Client: Which surface of the target, a bacterial PIN domain-containing protein, does this nanobody cover?

Target: MIAADTSAWVDYSKGVESSCSKHLEAAIFDGSLTMPAPVLFEILSAPGLTKEAEKSILELPRLEITTGFWDRAGRLRRAILKIGLKARSMDCLIAQNCIDHGIGLIASDRDFRHYLKFGLKIV

Starting nanobody: DVQLVESGGGSVQAGGSLRLSCAASGRTSDIYDMAWFRQAPGKEREFVVAIRWSSGSASYADSVKGRFTISVDNAKDTVYLQMNSLKPEDTAVYYCAAADEIPVSRKDIKYWGLGTQVTVSS

The predicted pose of the binder on its target:
Amino acid sequence: MIAADTSAWVDYSKGVESSCSKHLEAAIFDGSLTMPAPVLFEILSAPGLTKEAEKSILELPRLEITTGFWDRAGRLRRAILKIGLKARSMDCLIAQNCIDHGIGLIASDRDFRHYLKFGLKIV
Amino acid sequence: DVQLVESGGGSVQAGGSLRLSCAASGRTSDIYDMAWFRQAPGKEREFVVAIRWSSGSASYADSVKGRFTISVDNAKDTVYLQMNSLKPEDTAVYYCAAADEIPVSRKDIKYWGLGTQVTVSS
Repeated sequence: MIAADTSAWVDYSKGVESSCSKHLEAAIFDGSLTMPAPVLFEILSAPGLTKEAEKSILELPRLEITTGFWDRAGRLRRAILKIGLKARSMDCLIAQNCIDHGIGLIASDRDFRHYLKFGLKIV
Repeated sequence: DVQLVESGGGSVQAGGSLRLSCAASGRTSDIYDMAWFRQAPGKEREFVVAIRWSSGSASYADSVKGRFTISVDNAKDTVYLQMNSLKPEDTAVYYCAAADEIPVSRKDIKYWGLGTQVTVSS
């Protein structure tokens, strides 16, 4: 199973051809895709989301929030901020959700590299 | 509706090559993506490759990267799958598939051909 960051979904939906959008397409077609809860939140927030796309997205397997997730995510963000690196709240939630499940993340944003030493796998 | 007809299957020895074709007909202007899947006896249908109809950009399963190449001929409404360095593990029925909207899950792949048999003997 594999997950994708919101920017990969945005690129894919706009027809932007990148290594991330191609990896996402392959994961959709082979049925290995799972949805992080924070990514689902961002996708459902899009004003242009069609009813058909929403139905299909809601049917994807999800990375469930586990006991202690919020504490771990908050501490993760603090650790990165303390060393002077960027750590957007949503990126931290996505990273922690994937770390908790041992799931690799399709992402092009270099800020996700800050999470590698905390167990995030970037594909 | 879109209809898909595969051709080019057959028997070949390991290391050999085959070229599959999938001819699309009907409302082909609605096609967004096309794909090849395969199913070996007793196994689940598995993804092989997908191609964006308009751009020709392709995404491959890891098991076929470097050996298989997909292309599209929009003028003929046909996709091709060039299969090189074939292995006995490639033995399967190969299905052409299409989506008429951007797929966000496997269920969004609406159109399927009847399949063409590929047999690779060692």

Consultant: A mostly helical patch, where the target's hydrophobic W9, Y12, F29 and I57 are accompanied by acidic E17, E25, D30 and E59. Numbering is sequential along each chain, with no antibody scheme. All structures and binding effects here are computed predictions, not experimental findings.

Client: Each step modifies the best design so far, the template. What does S57N+I109V do?

Consultant: The binder's S57, in CDR2, rests against target E17, and I109, in CDR3, against target F29. The pair ranks far worse. No reliable pose emerges, so neither substitution can be singled out.

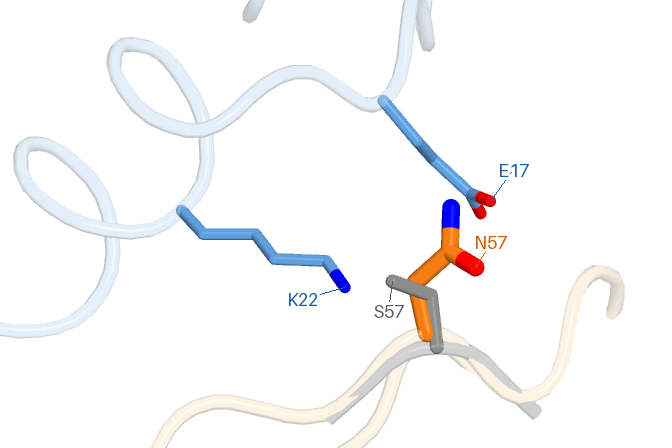
S57N overlaid on the template's pose near target E17 and K22, with the old side chain gray, the new one orange and target residues blue. Each close-up shows one of several predicted models, with close polar atoms joined by dashes; the description keeps to bonds found in a majority of the models.

Client: What about K107R+I109V?

Consultant: In CDR3, K107 forms a salt bridge with target E59, while I109 touches target F29. The calculation strongly disfavors this variant and cannot place it confidently, although both substitutions are chemically conservative.

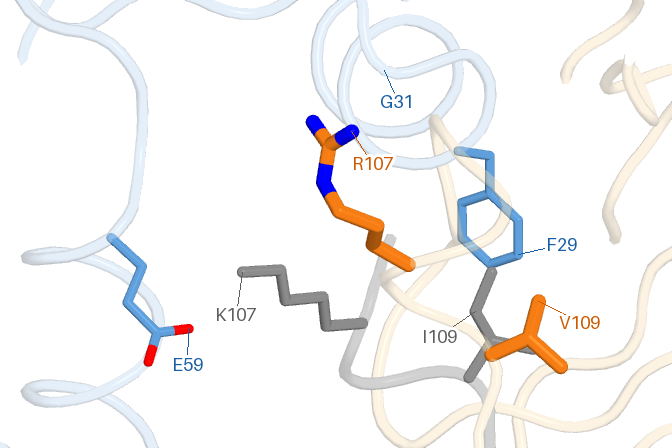
K107R+I109V on the template's pose, with target F29, G31 and E59.

Client: And S55R+D108I?

Consultant: S55 in CDR2 hydrogen-bonds to target E17, and D108 in CDR3 to target S56. The change is predicted to diminish binding greatly. The new contacts are uncertain, but isoleucine's side chain cannot hydrogen-bond, and arginine may be too bulky.

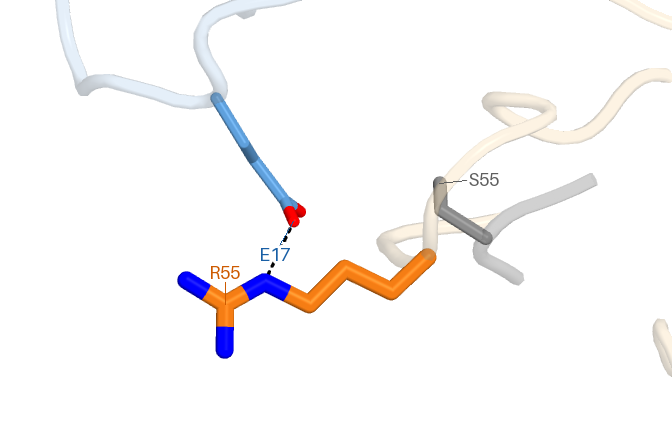
S55R beside target E17.

Client: How does I102W+D108S fare?

Consultant: CDR3's I102 lies against target Y12 and S13, and D108 bonds to target S56. This variant comes out far behind, with no settled pose. Tryptophan might crowd the helix, or serine might fall short of S56.

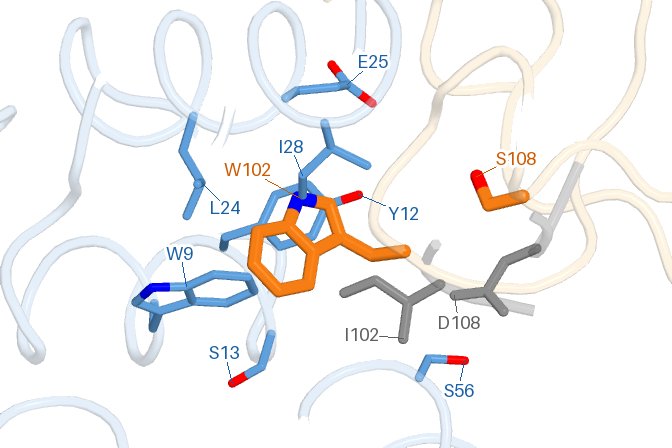
I102W+D108S on the template's pose, with target residues including Y12, S13 and S56.

Client: What happens with S57N+R106G?

Consultant: S57 contacts target E17, while CDR3's R106 only grazes target I28, F29 and D30. The result ranks far worse, and its placement is unclear. Glycine could loosen the loop, though S57N may also contribute.

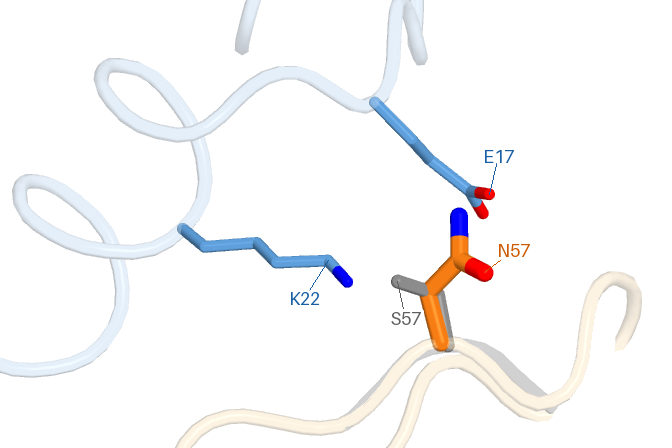
S57N on the template's pose, near target E17 and K22.

Client: And R106K alone?

Consultant: That replaces the same arginine at the edge of target I28, F29 and D30. It ranks worse, without a dependable pose. Lysine keeps the charge, so arginine's shape or hydrogen-bonding ability probably matters.

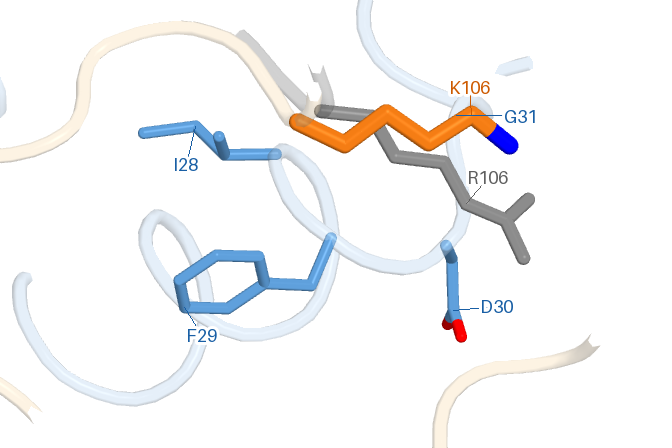
R106K with target I28, F29, D30 and G31.

Client: What does E101Y+S105D do?

Consultant: Both CDR3 residues make faint contact, E101 with target E52, and S105 with target I28, S56 and L60. The pair is heavily disfavored. There is no trustworthy pose to explain why, though aspartate may be poorly suited to those hydrophobic neighbors.

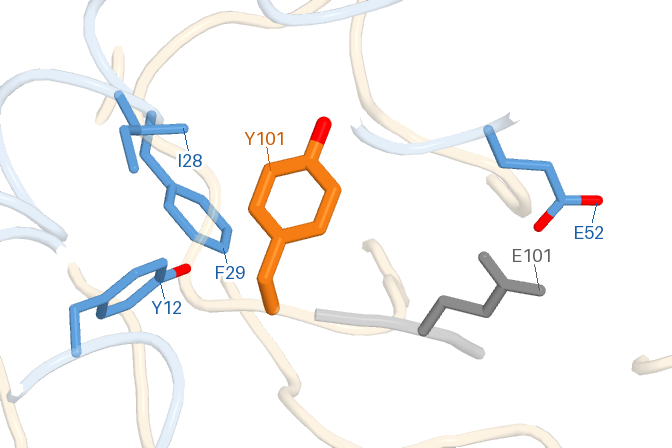
E101Y on the template's pose, with target Y12, I28, F29 and E52.

Client: How about D33H?

Consultant: D33, in CDR1, touches target F29 and sits near the like charge of target E25. Histidine is predicted to boost binding, and this becomes the template. H33 keeps the F29 contact and hydrogen-bonds to E25, probably replacing a repulsion with an attraction. The binder's R52 and R106 also gain hydrogen bonds to the target backbone, at Y12 and D30 respectively.

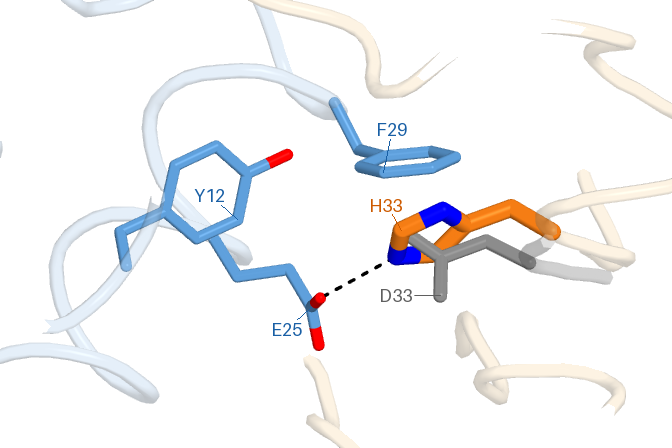
D33H with target Y12, E25 and F29.

Client: What about R52E+A58M?

Consultant: In CDR2, R52 makes a salt bridge with target E25 besides its bond to Y12, and A58 brushes target K22. The variant comes out far behind and cannot be positioned reliably. Glutamate would plausibly repel E25, though methionine's share is unknown.

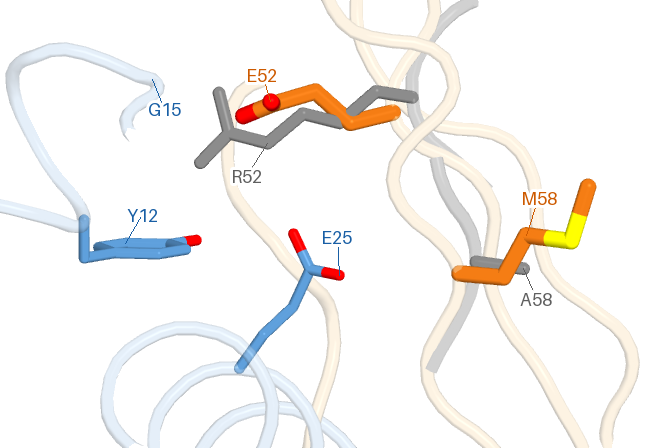
R52E+A58M on the template's pose, with target Y12, G15 and E25.

Client: And R52L+S57N?

Consultant: R52 engages target Y12 and E25, and S57 now hydrogen-bonds to target E17 as well as resting on it. This ranks far worse, leaving the pose unresolved. Leucine cannot make arginine's polar contacts, a likely cost, but S57N has also appeared in earlier losses.

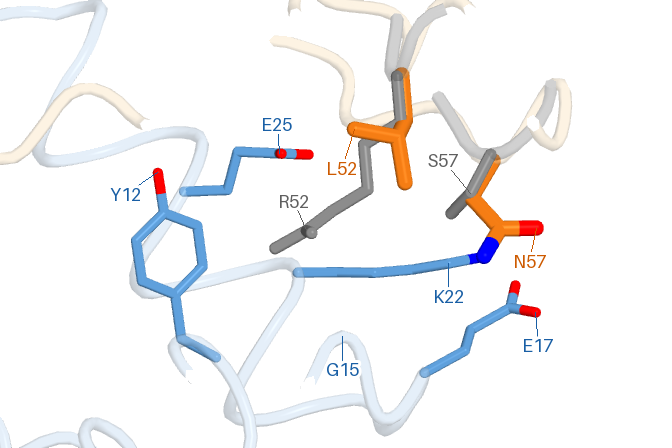
R52L+S57N with target Y12, G15, E17, K22 and E25.

Client: How does M34V+E101I fare?

Consultant: CDR1's M34 has no consistent target contact, and E101 just reaches target E52. The pair comes out ahead and is carried forward. Neither new residue touches the target steadily, so contacts don't explain the gain. Removing a negative charge near E52 might help, as might a change in the nanobody's internal packing.

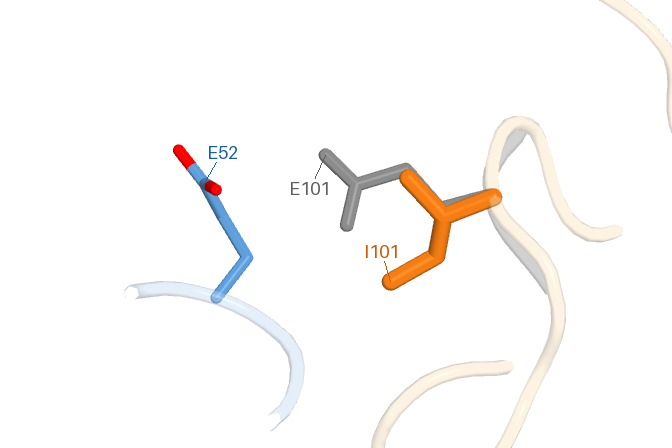
E101I near target E52.

Client: What happens with R52L+V104S?

Consultant: R52 holds target Y12 and E25, while CDR3's V104 nestles against target W9, S56 and I57. The calculation strongly disfavors the pair and yields no convincing pose. Giving up a salt bridge, hydrophobic packing or both could account for that.

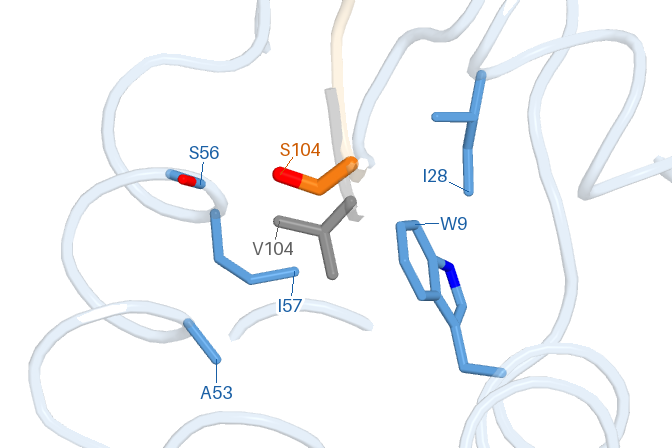
V104S on the template's pose, with target W9, I28, A53, S56 and I57.

Client: And Y32H+A99T?

Consultant: Neither Y32 in CDR1 nor A99 in CDR3 has a steady partner on the target. The variant ranks better and becomes the template. T99 lightly touches target F29, while H32 still makes no lasting contact. That hardly explains the result, so an effect on loop shape is possible.

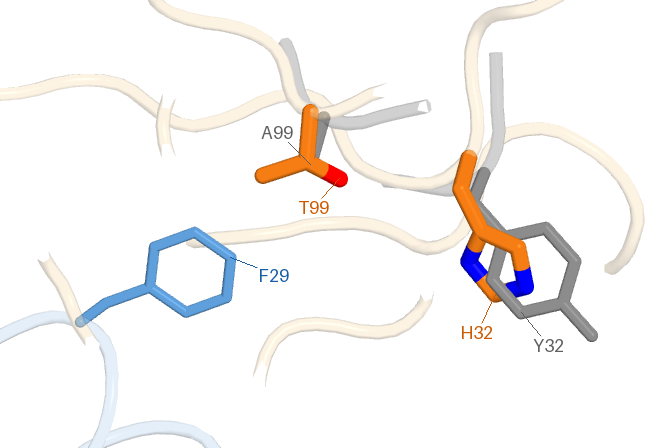
Y32H+A99T with target F29.

Client: What does R52K+I109V do?

Consultant: R52 bonds to target E25 and the Y12 backbone, and I109 leans on target F29. Together the substitutions are predicted to diminish binding. V109 still meets F29, but K52 pairs with target E17 instead of arginine's partners. Charge alone thus seems insufficient at position 52, although the smaller valine may cost something too.

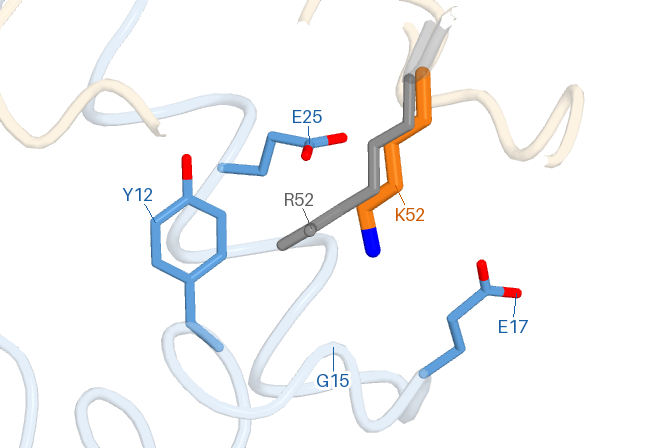
R52K with target Y12, G15, E17 and E25.

Client: How about K107R alone?

Consultant: In this template, K107 only skims target E59. The variant ranks about the same, so the template stays. R107 forms a salt bridge with E59, perhaps too exposed to add much. This casts suspicion on I109V in the earlier K107R+I109V step, though the template has since changed.

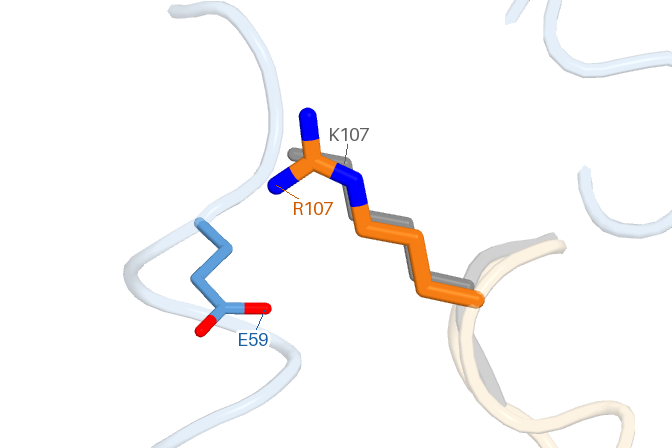
K107R beside target E59.

Client: And P103F?

Consultant: CDR3's P103 sits against target F29, and its backbone hydrogen-bonds to target Y12. Phenylalanine comes out far behind. It keeps both contacts and adds target I28, while binder H33 and R52 gain packing against Y12. However, binder R106 loses its hydrogen bonds to the target backbone at I28 and D30. Proline probably holds the loop in a shape that extra packing cannot make up for.

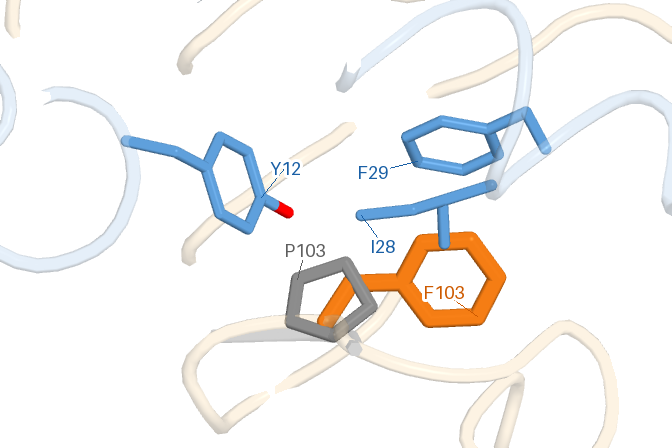
P103F with target Y12, I28 and F29.

Client: Which design is best overall?

Consultant: The one carrying Y32H+D33H+M34V+A99T+E101I. It ranks far better than the start, and its interface is predicted with confidence.

Its sequence: DVQLVESGGGSVQAGGSLRLSCAASGRTSDIHHVAWFRQAPGKEREFVVAIRWSSGSASYADSVKGRFTISVDNAKDTVYLQMNSLKPEDTAVYYCAATDIIPVSRKDIKYWGLGTQVTVSS

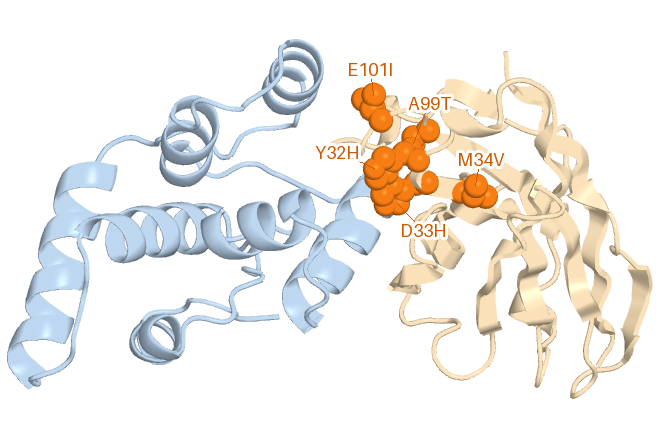
The whole final complex, with the target pale blue, the binder pale orange and side chains that differ from the start as orange spheres.

Client: So what does this target want from a binder?

Consultant: The predictions favor a largely hydrophobic cradle for target F29, built from the binder's H33, A35, A50, P103 and I109 and its framework residues F37 and F47. Aliphatic side chains extend that surface, with I102 on target Y12 and V104 on target W9 and I57.

They also favor hydrogen-bond donors around target E25, supplied by H33, R52 and S59. Arginine appears to suit binder positions 52 and 106, where it bonds to the target backbone, and proline suits 103. Short polar side chains complete the modelled interface, S57 at target E17 and D108 at target S56. The pairs M34V+E101I and Y32H+A99T are favored despite little direct contact.

The calculation argues against an acidic residue facing target E25, lysine at binder position 106 and phenylalanine at 103. Replacing binder R52, S57, I102, V104, D108 or I109 also looks risky, although that evidence comes only from paired substitutions. An added salt bridge or extra packing does not by itself improve predicted binding.